# A nanobody against an NTF2 family protein

The target is a nuclear transport factor 2 (NTF2) family protein from Actinomycetes.

Target sequence: MDKIDILWAIEQIKQLKARYFRFTDTRQTADFLSCFSEDLVWIWYAADNETVLKTINGPGEFGDWLDSIGPSRMAGFSCHMGHTPEIEIVEEDFARGIWPIEDYVYNPGDKHFKGYGHYFEEYRRTNAGEWKISRCELKRLHVDILGAEGEQVAR

Starting nanobody, numbered sequentially along the chain: QVKLEESGGGLVQAGGSLRLSCAASGRTDSIDTMGWFRQTPGKERELVAAISMRSGSTHYADSVKGRFTISRDNAKSTVYLQMNSLKPEDTAVYYCAAEPGGYYVLYWGPGTQVTVSS

Predicted complex (target, then binder):
Amino acid sequence: MDKIDILWAIEQIKQLKARYFRFTDTRQTADFLSCFSEDLVWIWYAADNETVLKTINGPGEFGDWLDSIGPSRMAGFSCHMGHTPEIEIVEEDFARGIWPIEDYVYNPGDKHFKGYGHYFEEYRRTNAGEWKISRCELKRLHVDILGAEGEQVAR
Amino acid sequence: QVKLEESGGGLVQAGGSLRLSCAASGRTDSIDTMGWFRQTPGKERELVAAISMRSGSTHYADSVKGRFTISRDNAKSTVYLQMNSLKPEDTAVYYCAAEPGGYYVLYWGPGTQVTVSS
Repeated sequence: MDKIDILWAIEQIKQLKARYFRFTDTRQTADFLSCFSEDLVWIWYAADNETVLKTINGPGEFGDWLDSIGPSRMAGFSCHMGHTPEIEIVEEDFARGIWPIEDYVYNPGDKHFKGYGHYFEEYRRTNAGEWKISRCELKRLHVDILGAEGEQVAR
Repeated sequence: QVKLEESGGGLVQAGGSLRLSCAASGRTDSIDTMGWFRQTPGKERELVAAISMRSGSTHYADSVKGRFTISRDNAKSTVYLQMNSLKPEDTAVYYCAAEPGGYYVLYWGPGTQVTVSS
């Protein structure tokens, strides 16, 4: 691949992840699921970043899970902010990415936290020329657990 | 724009039952989730129960699980809250809420008082 093709692939992947962030935070589930390849592997870790709590295989399974938790998130919100990534185009149809992430998640009566860490991702390019997320892992550096009203210890 | 109208509140003795209804009108085709919140004196509104208008998946607060049942009628854009085995601590103003997709805008009903006497 020449440098222009590499730069274009990097830009397309940046825009893919930007759509991922927007669709997840605005709960546009069908559009969110369209960001993934059919062979998606999504992995949730425990606080040790090693013990797997959940593996989601494919956008269909992801959609079922999101629908099942949707009512529990009513009147909540999230904001996932990805920062400047490291993106490597490994092959014409395969890439890797590392994204600094900070997120804020508020689900009334359940979760209230700020998180910091990195997404570790893989991307596949379809025969139609679209990039999709094929693997996603989030590893935490830190999580601030917040009370029901957003309080932290002494400010 | 969505308008919510609630009914079914009132006075009931402990151990009794009430059924709340909430009818949505306006642009109801954009509503993903409907639910019930309640507010007691000195506290923030808390989620009681919610239901997906797409799939019928439900969620309940721990304090009402097993006693309250949320249901929907998509043809009428209406949700119901069946409240059984009521306790004095269930006394609150109950608000219907509707959540469209997109940027966070909740539509609220005016609220209905539920009072459970011992």

All structures and outcomes here are computational predictions of the interface, not measurements.

## Around target P71, M74 and A75

Round 1. Introducing A50E+A98I into the binder sharply lowers its predicted affinity. In the parent (the best design so far), binder A50 rests against target P71 and M74, and A98 grazes M74. The mutant has no reliable pose. A charge on this nonpolar patch, or extra bulk, may be the cause.

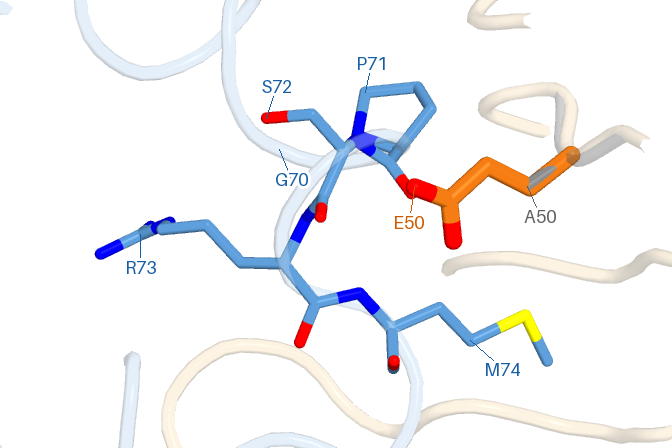
A50E laid onto the parent's pose near target P71 and M74, with the old side chain gray, the new one orange and the target blue. These views use one predicted model apiece and draw its polar contacts as dashes; only those that persist from model to model count as bonds in the text.

Round 2. Our calculations indicate that T58I+P100G favors complex formation. Binder position 58 only brushes target P71 either way, and position 100 makes no lasting contact. Elsewhere, binder S57 settles against P71, while G102 loses a backbone hydrogen bond to target T26. Glycine may free CDR3 to adjust, since proline constrains a backbone. Both mutations carry forward.

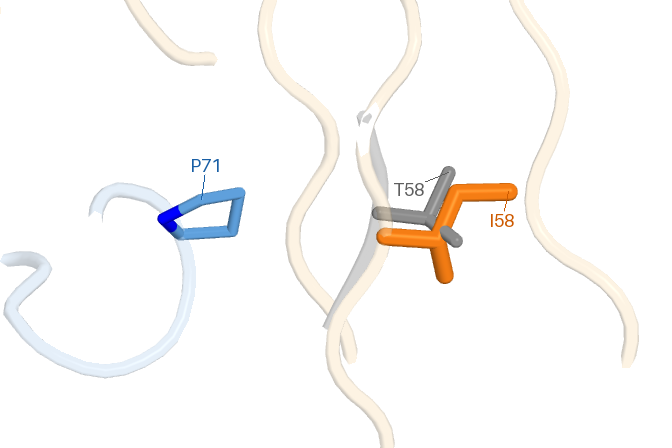
T58I beside target P71.

Round 3. Following I58T+V105T, the target is predicted to be bound about as well as by the parent. Binder position 58 still skims target P71, 105 stays clear, and the S57 and G102 changes reverse. Restoring threonine seems to cost little, which tentatively credits P100G with the previous gain. The parent stays.

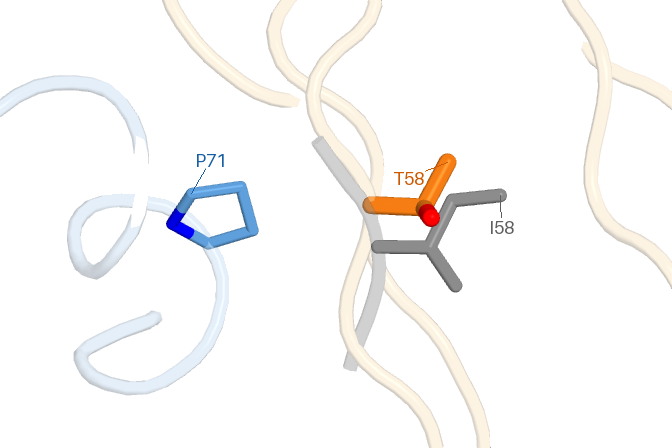
I58T beside target P71.

Round 4. Introducing Y103S+L106Y weakens predicted binding. Binder Y103 lies against target T26, whereas serine makes backbone hydrogen bonds with D25 and T26. Binder position 106 shifts from target A75 to M74, and E99 loses its contacts with both. The new bonds apparently do not repay the lost contacts, so the parent remains.

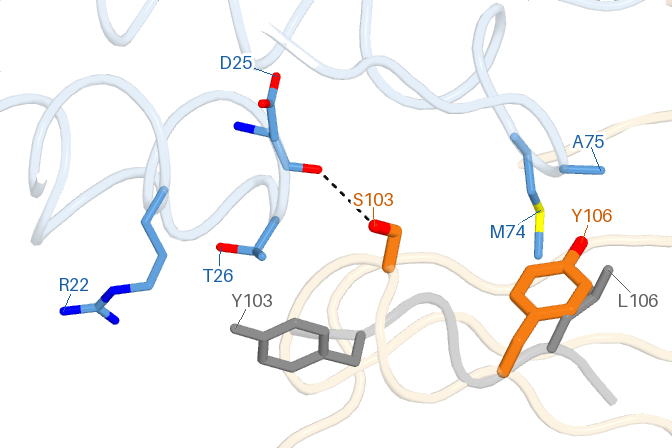
Y103S+L106Y with target D25, T26, M74 and A75.

Round 5. The calculations indicate that G35L+L106V strongly disfavors the complex, and the pair is dropped. Binder G35 lies at the edge of target M74, and L106 leans on A75. No dependable pose emerges for the mutant. Leucine may crowd the space glycine leaves, or valine may be too short.

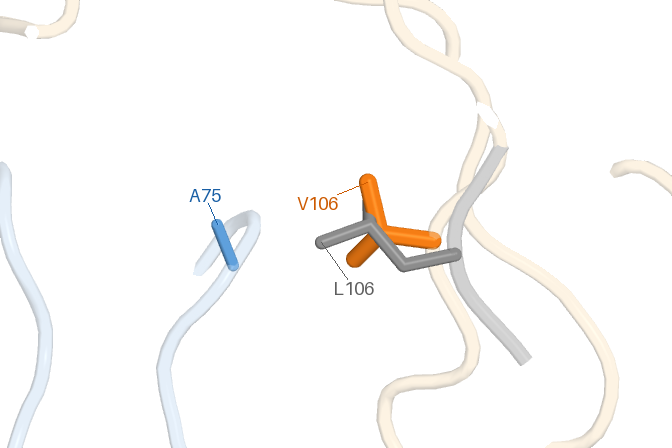
L106V laid onto the parent's pose beside target A75.

## Around target D67 and R27

Round 6. Following D32F+S55G, the target is predicted to be bound better than by the parent. Binder D32 has no stable contact, but phenylalanine nestles against target T29, L66 and D67, plausibly burying nonpolar surface while removing a negative charge near D67. Binder G55 keeps the hydrogen bond to D67, using its backbone.

The pose shifts too. Binder S52 now bonds to D67, T33 reaches target P71 and L47 reaches M74, while E99 releases M74 and A75. Both mutations are kept, their separate contributions unknown.

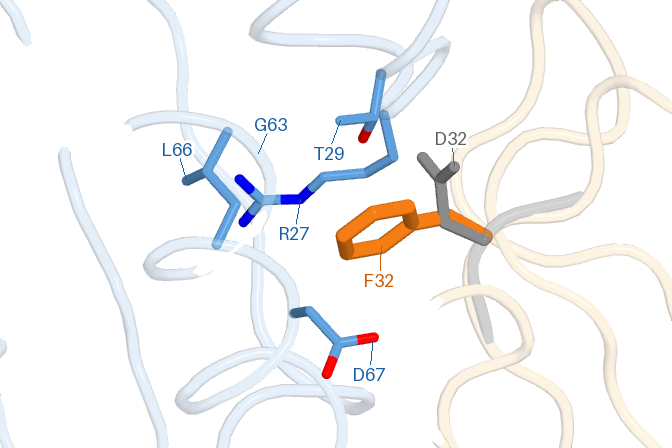
D32F near target T29, L66 and D67, with the old binder laid onto the new pose.

Round 7. Introducing S52R+E99Y greatly reduces predicted affinity, so the parent stands. Binder S52 hydrogen-bonds to target D67 and sits against P71, while E99 forms a salt bridge with target R27. The mutant cannot be placed with confidence. Arginine complements D67 in charge but may not fit, and tyrosine cannot form the salt bridge.

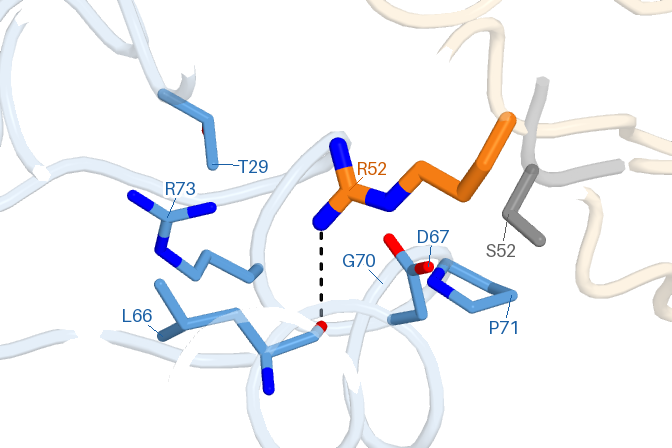
S52R near target D67 and P71.

Round 8. Our calculations indicate that E99Q+L106H favors the complex. Binder Q99 gives up the salt bridge but still lies along target R27, and now also touches M74 and hydrogen-bonds to its backbone. Binder H106 replaces leucine's packing on M74 with another bond to that backbone. Satisfying these backbone groups seems to outweigh the lost charge pair. This becomes the parent.

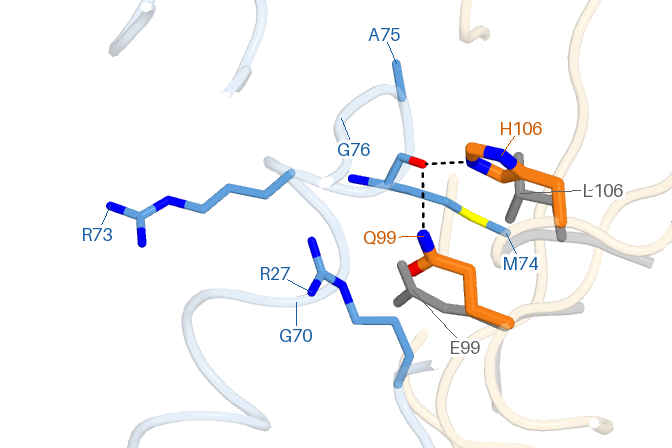
E99Q+L106H with target R27 and M74.

Round 9. Following S52R+R54H, predicted binding is far weaker than the parent's, and neither mutation is kept. The pair replaces binder S52, which contacts target D67 and P71, and R54, which rests on target G63. No credible pose results. Both designs containing S52R behave this way, suggesting a tight space, although it is never tested alone.

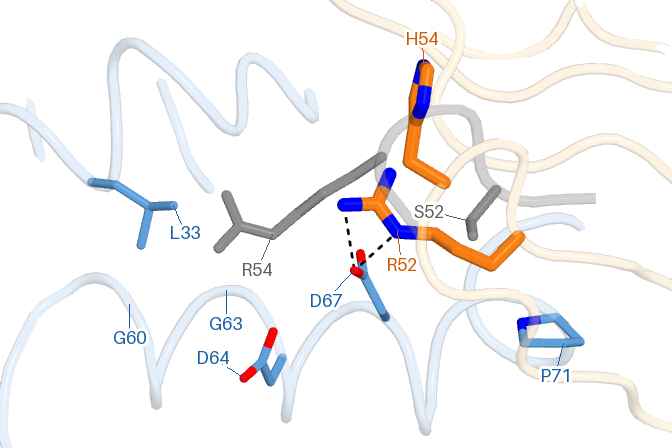
S52R+R54H near target G63, D67 and P71.

Round 10. Introducing F32D+G100P lowers predicted affinity steeply. Both positions revert to their starting residues: binder D32 only grazes target T29, abandoning L66 and D67, and P100 skims T26 alone, where glycine also brushes R27 and Q28. New polar contacts, including a salt bridge from binder R54 to D67, evidently cannot compensate. The parent stays.

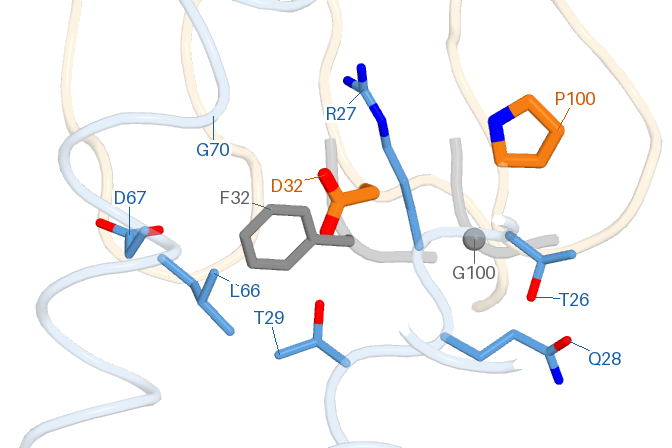
F32D+G100P with target T26 to T29, L66 and D67.

Round 11. The calculations indicate that G56W+S57R heavily disfavors the complex, so it is discarded. Binder G56 sits lightly against target D67, but tryptophan finds no lasting contact. Binder R57 keeps serine's contact with target S68, losing P71 and the hydrogen bond to D67. Binder G55 loses its bond as well. Small residues probably let this CDR2 turn approach D67 closely.

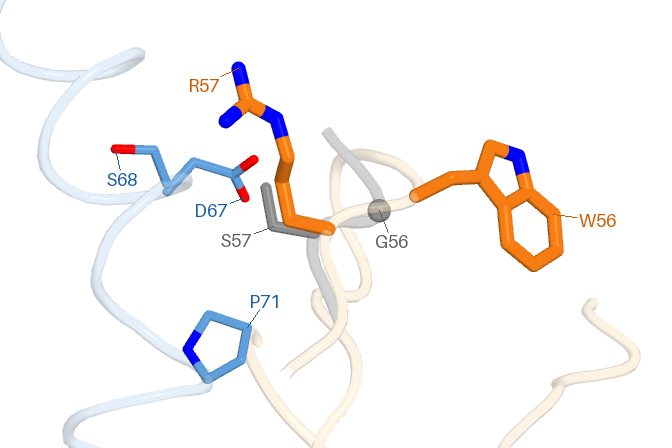
G56W+S57R with target D67, S68 and P71.

Round 12. Following A50M+A98D, the target is expected to be bound much less well than by the parent, which is retained. As in round 1, replacing the binder alanines beside target P71 and M74 leaves no trustworthy pose. This time the charge is at 98 and the nonpolar bulk at 50, so limited room could explain both results.

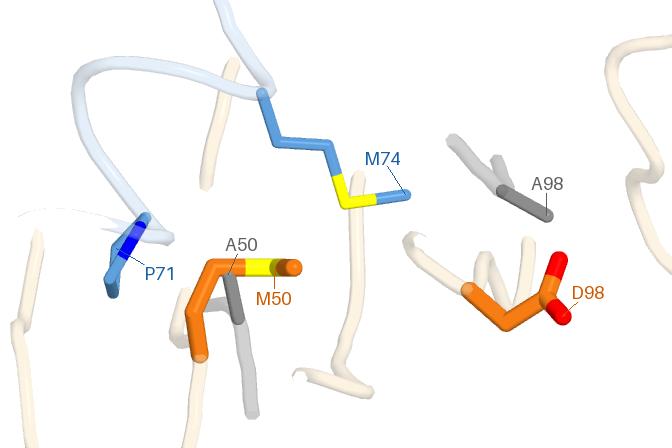
A50M+A98D near target P71 and M74.

## CDR3 beside target T26 to Q28

Round 13. Introducing G100L+H106L cuts predicted affinity substantially, and the parent holds. Binder L100 brushes only target T26. Binder L106 touches target M74, but neither it nor Q99 bonds to that backbone any longer. Over in CDR1, F32 leaves target L66 and D67, so the disturbance reaches beyond the mutated loop.

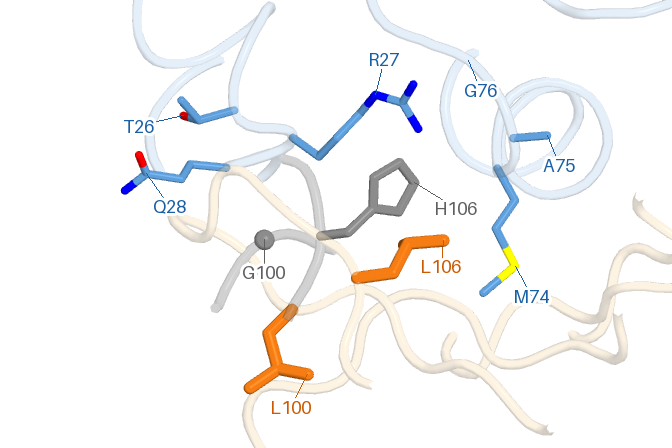
G100L+H106L with target T26 to Q28 and M74.

Round 14. Our calculations indicate that Q99L+G100L strongly disfavors the complex, and it is set aside. Binder L99 stays against target R27 but loses M74, having no amide for the hydrogen bond. L100 makes no consistent contact, and binder F32 loses target T29, L66 and D67.

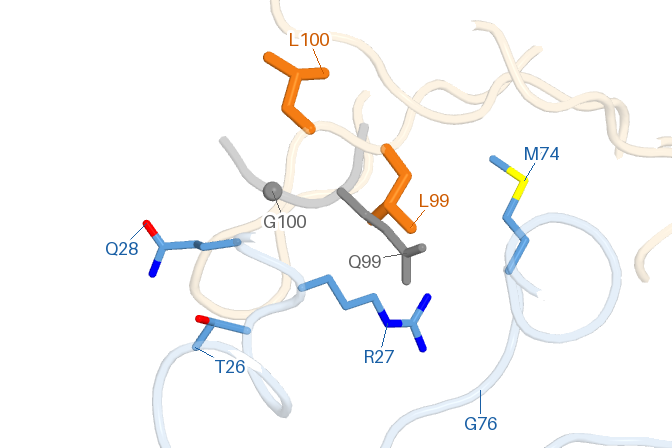
Q99L+G100L with target T26 to Q28 and M74.

Round 15. Following G100S+Y104M, modelled binding falls far below the parent's, so neither is adopted. Both binder positions lose their light contacts around target T26, and F32 moves from its usual patch to target R27. Even serine accompanies this displacement, hinting that position 100 needs glycine's backbone freedom as well as small size.

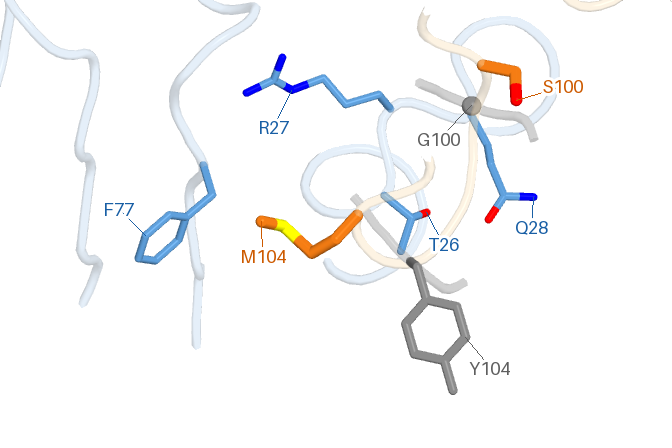
G100S+Y104M near target T26 to Q28 and F77.

Round 16. Introducing G100L+V105T markedly lowers predicted affinity, leaving the parent in place. Binder V105 rests on target F77 in this parent, a contact the more polar threonine loses. L100 only skims target T26, and binder F32 again leaves its patch. Binder G102 regains its bond to T26, as with every replacement of G100, apparently without making up the loss.

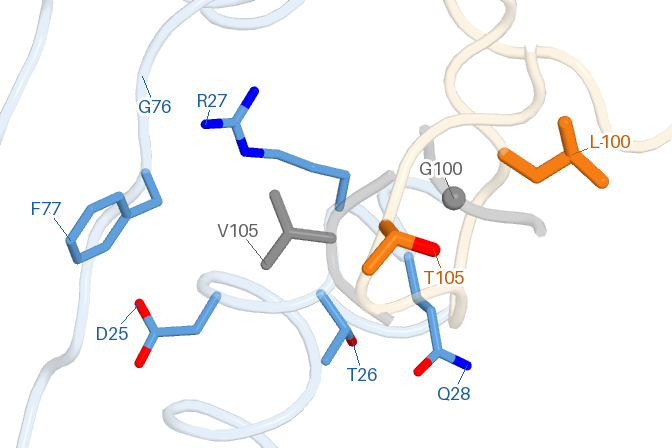
G100L+V105T with target T26 to Q28 and F77.

## The whole interface

The best design comes from round 8 and carries D32F+S55G+T58I+E99Q+P100G+L106H. It is predicted to bind far better than the start, with a confidently modelled interface.

Final sequence: QVKLEESGGGLVQAGGSLRLSCAASGRTDSIFTMGWFRQTPGKERELVAAISMRGGSIHYADSVKGRFTISRDNAKSTVYLQMNSLKPEDTAVYYCAAQGGGYYVHYWGPGTQVTVSS

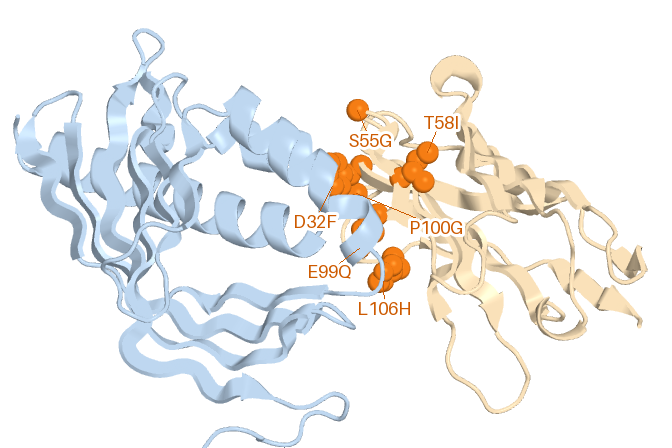
The final complex, with the target pale blue, the binder pale orange and side chains that differ from the start as orange spheres.

The predictions favor a close, largely nonpolar fit over target P71, M74 and A75, supplied by binder T33, F37, L47, A50 and H59. They favor neutral hydrogen-bonding side chains, binder Q99 and H106, at the M74 backbone. Target D67 is best served by a compact CDR2, with binder S52, G55 and S57 bonding to it. Binder F32 provides an aromatic ring for target T29, L66 and D67, apparently helped by glycine at binder position 100. At the edges, binder Y103 covers target T26 and V105 covers target F77.

Because the mutations come in pairs, single-position cautions are inferences. The predictions argue against bulk or charge at binder positions 50 and 98, large residues at 35, 52, 56 and 57, aspartate at 32, and replacing G100, even when new polar contacts appear in exchange.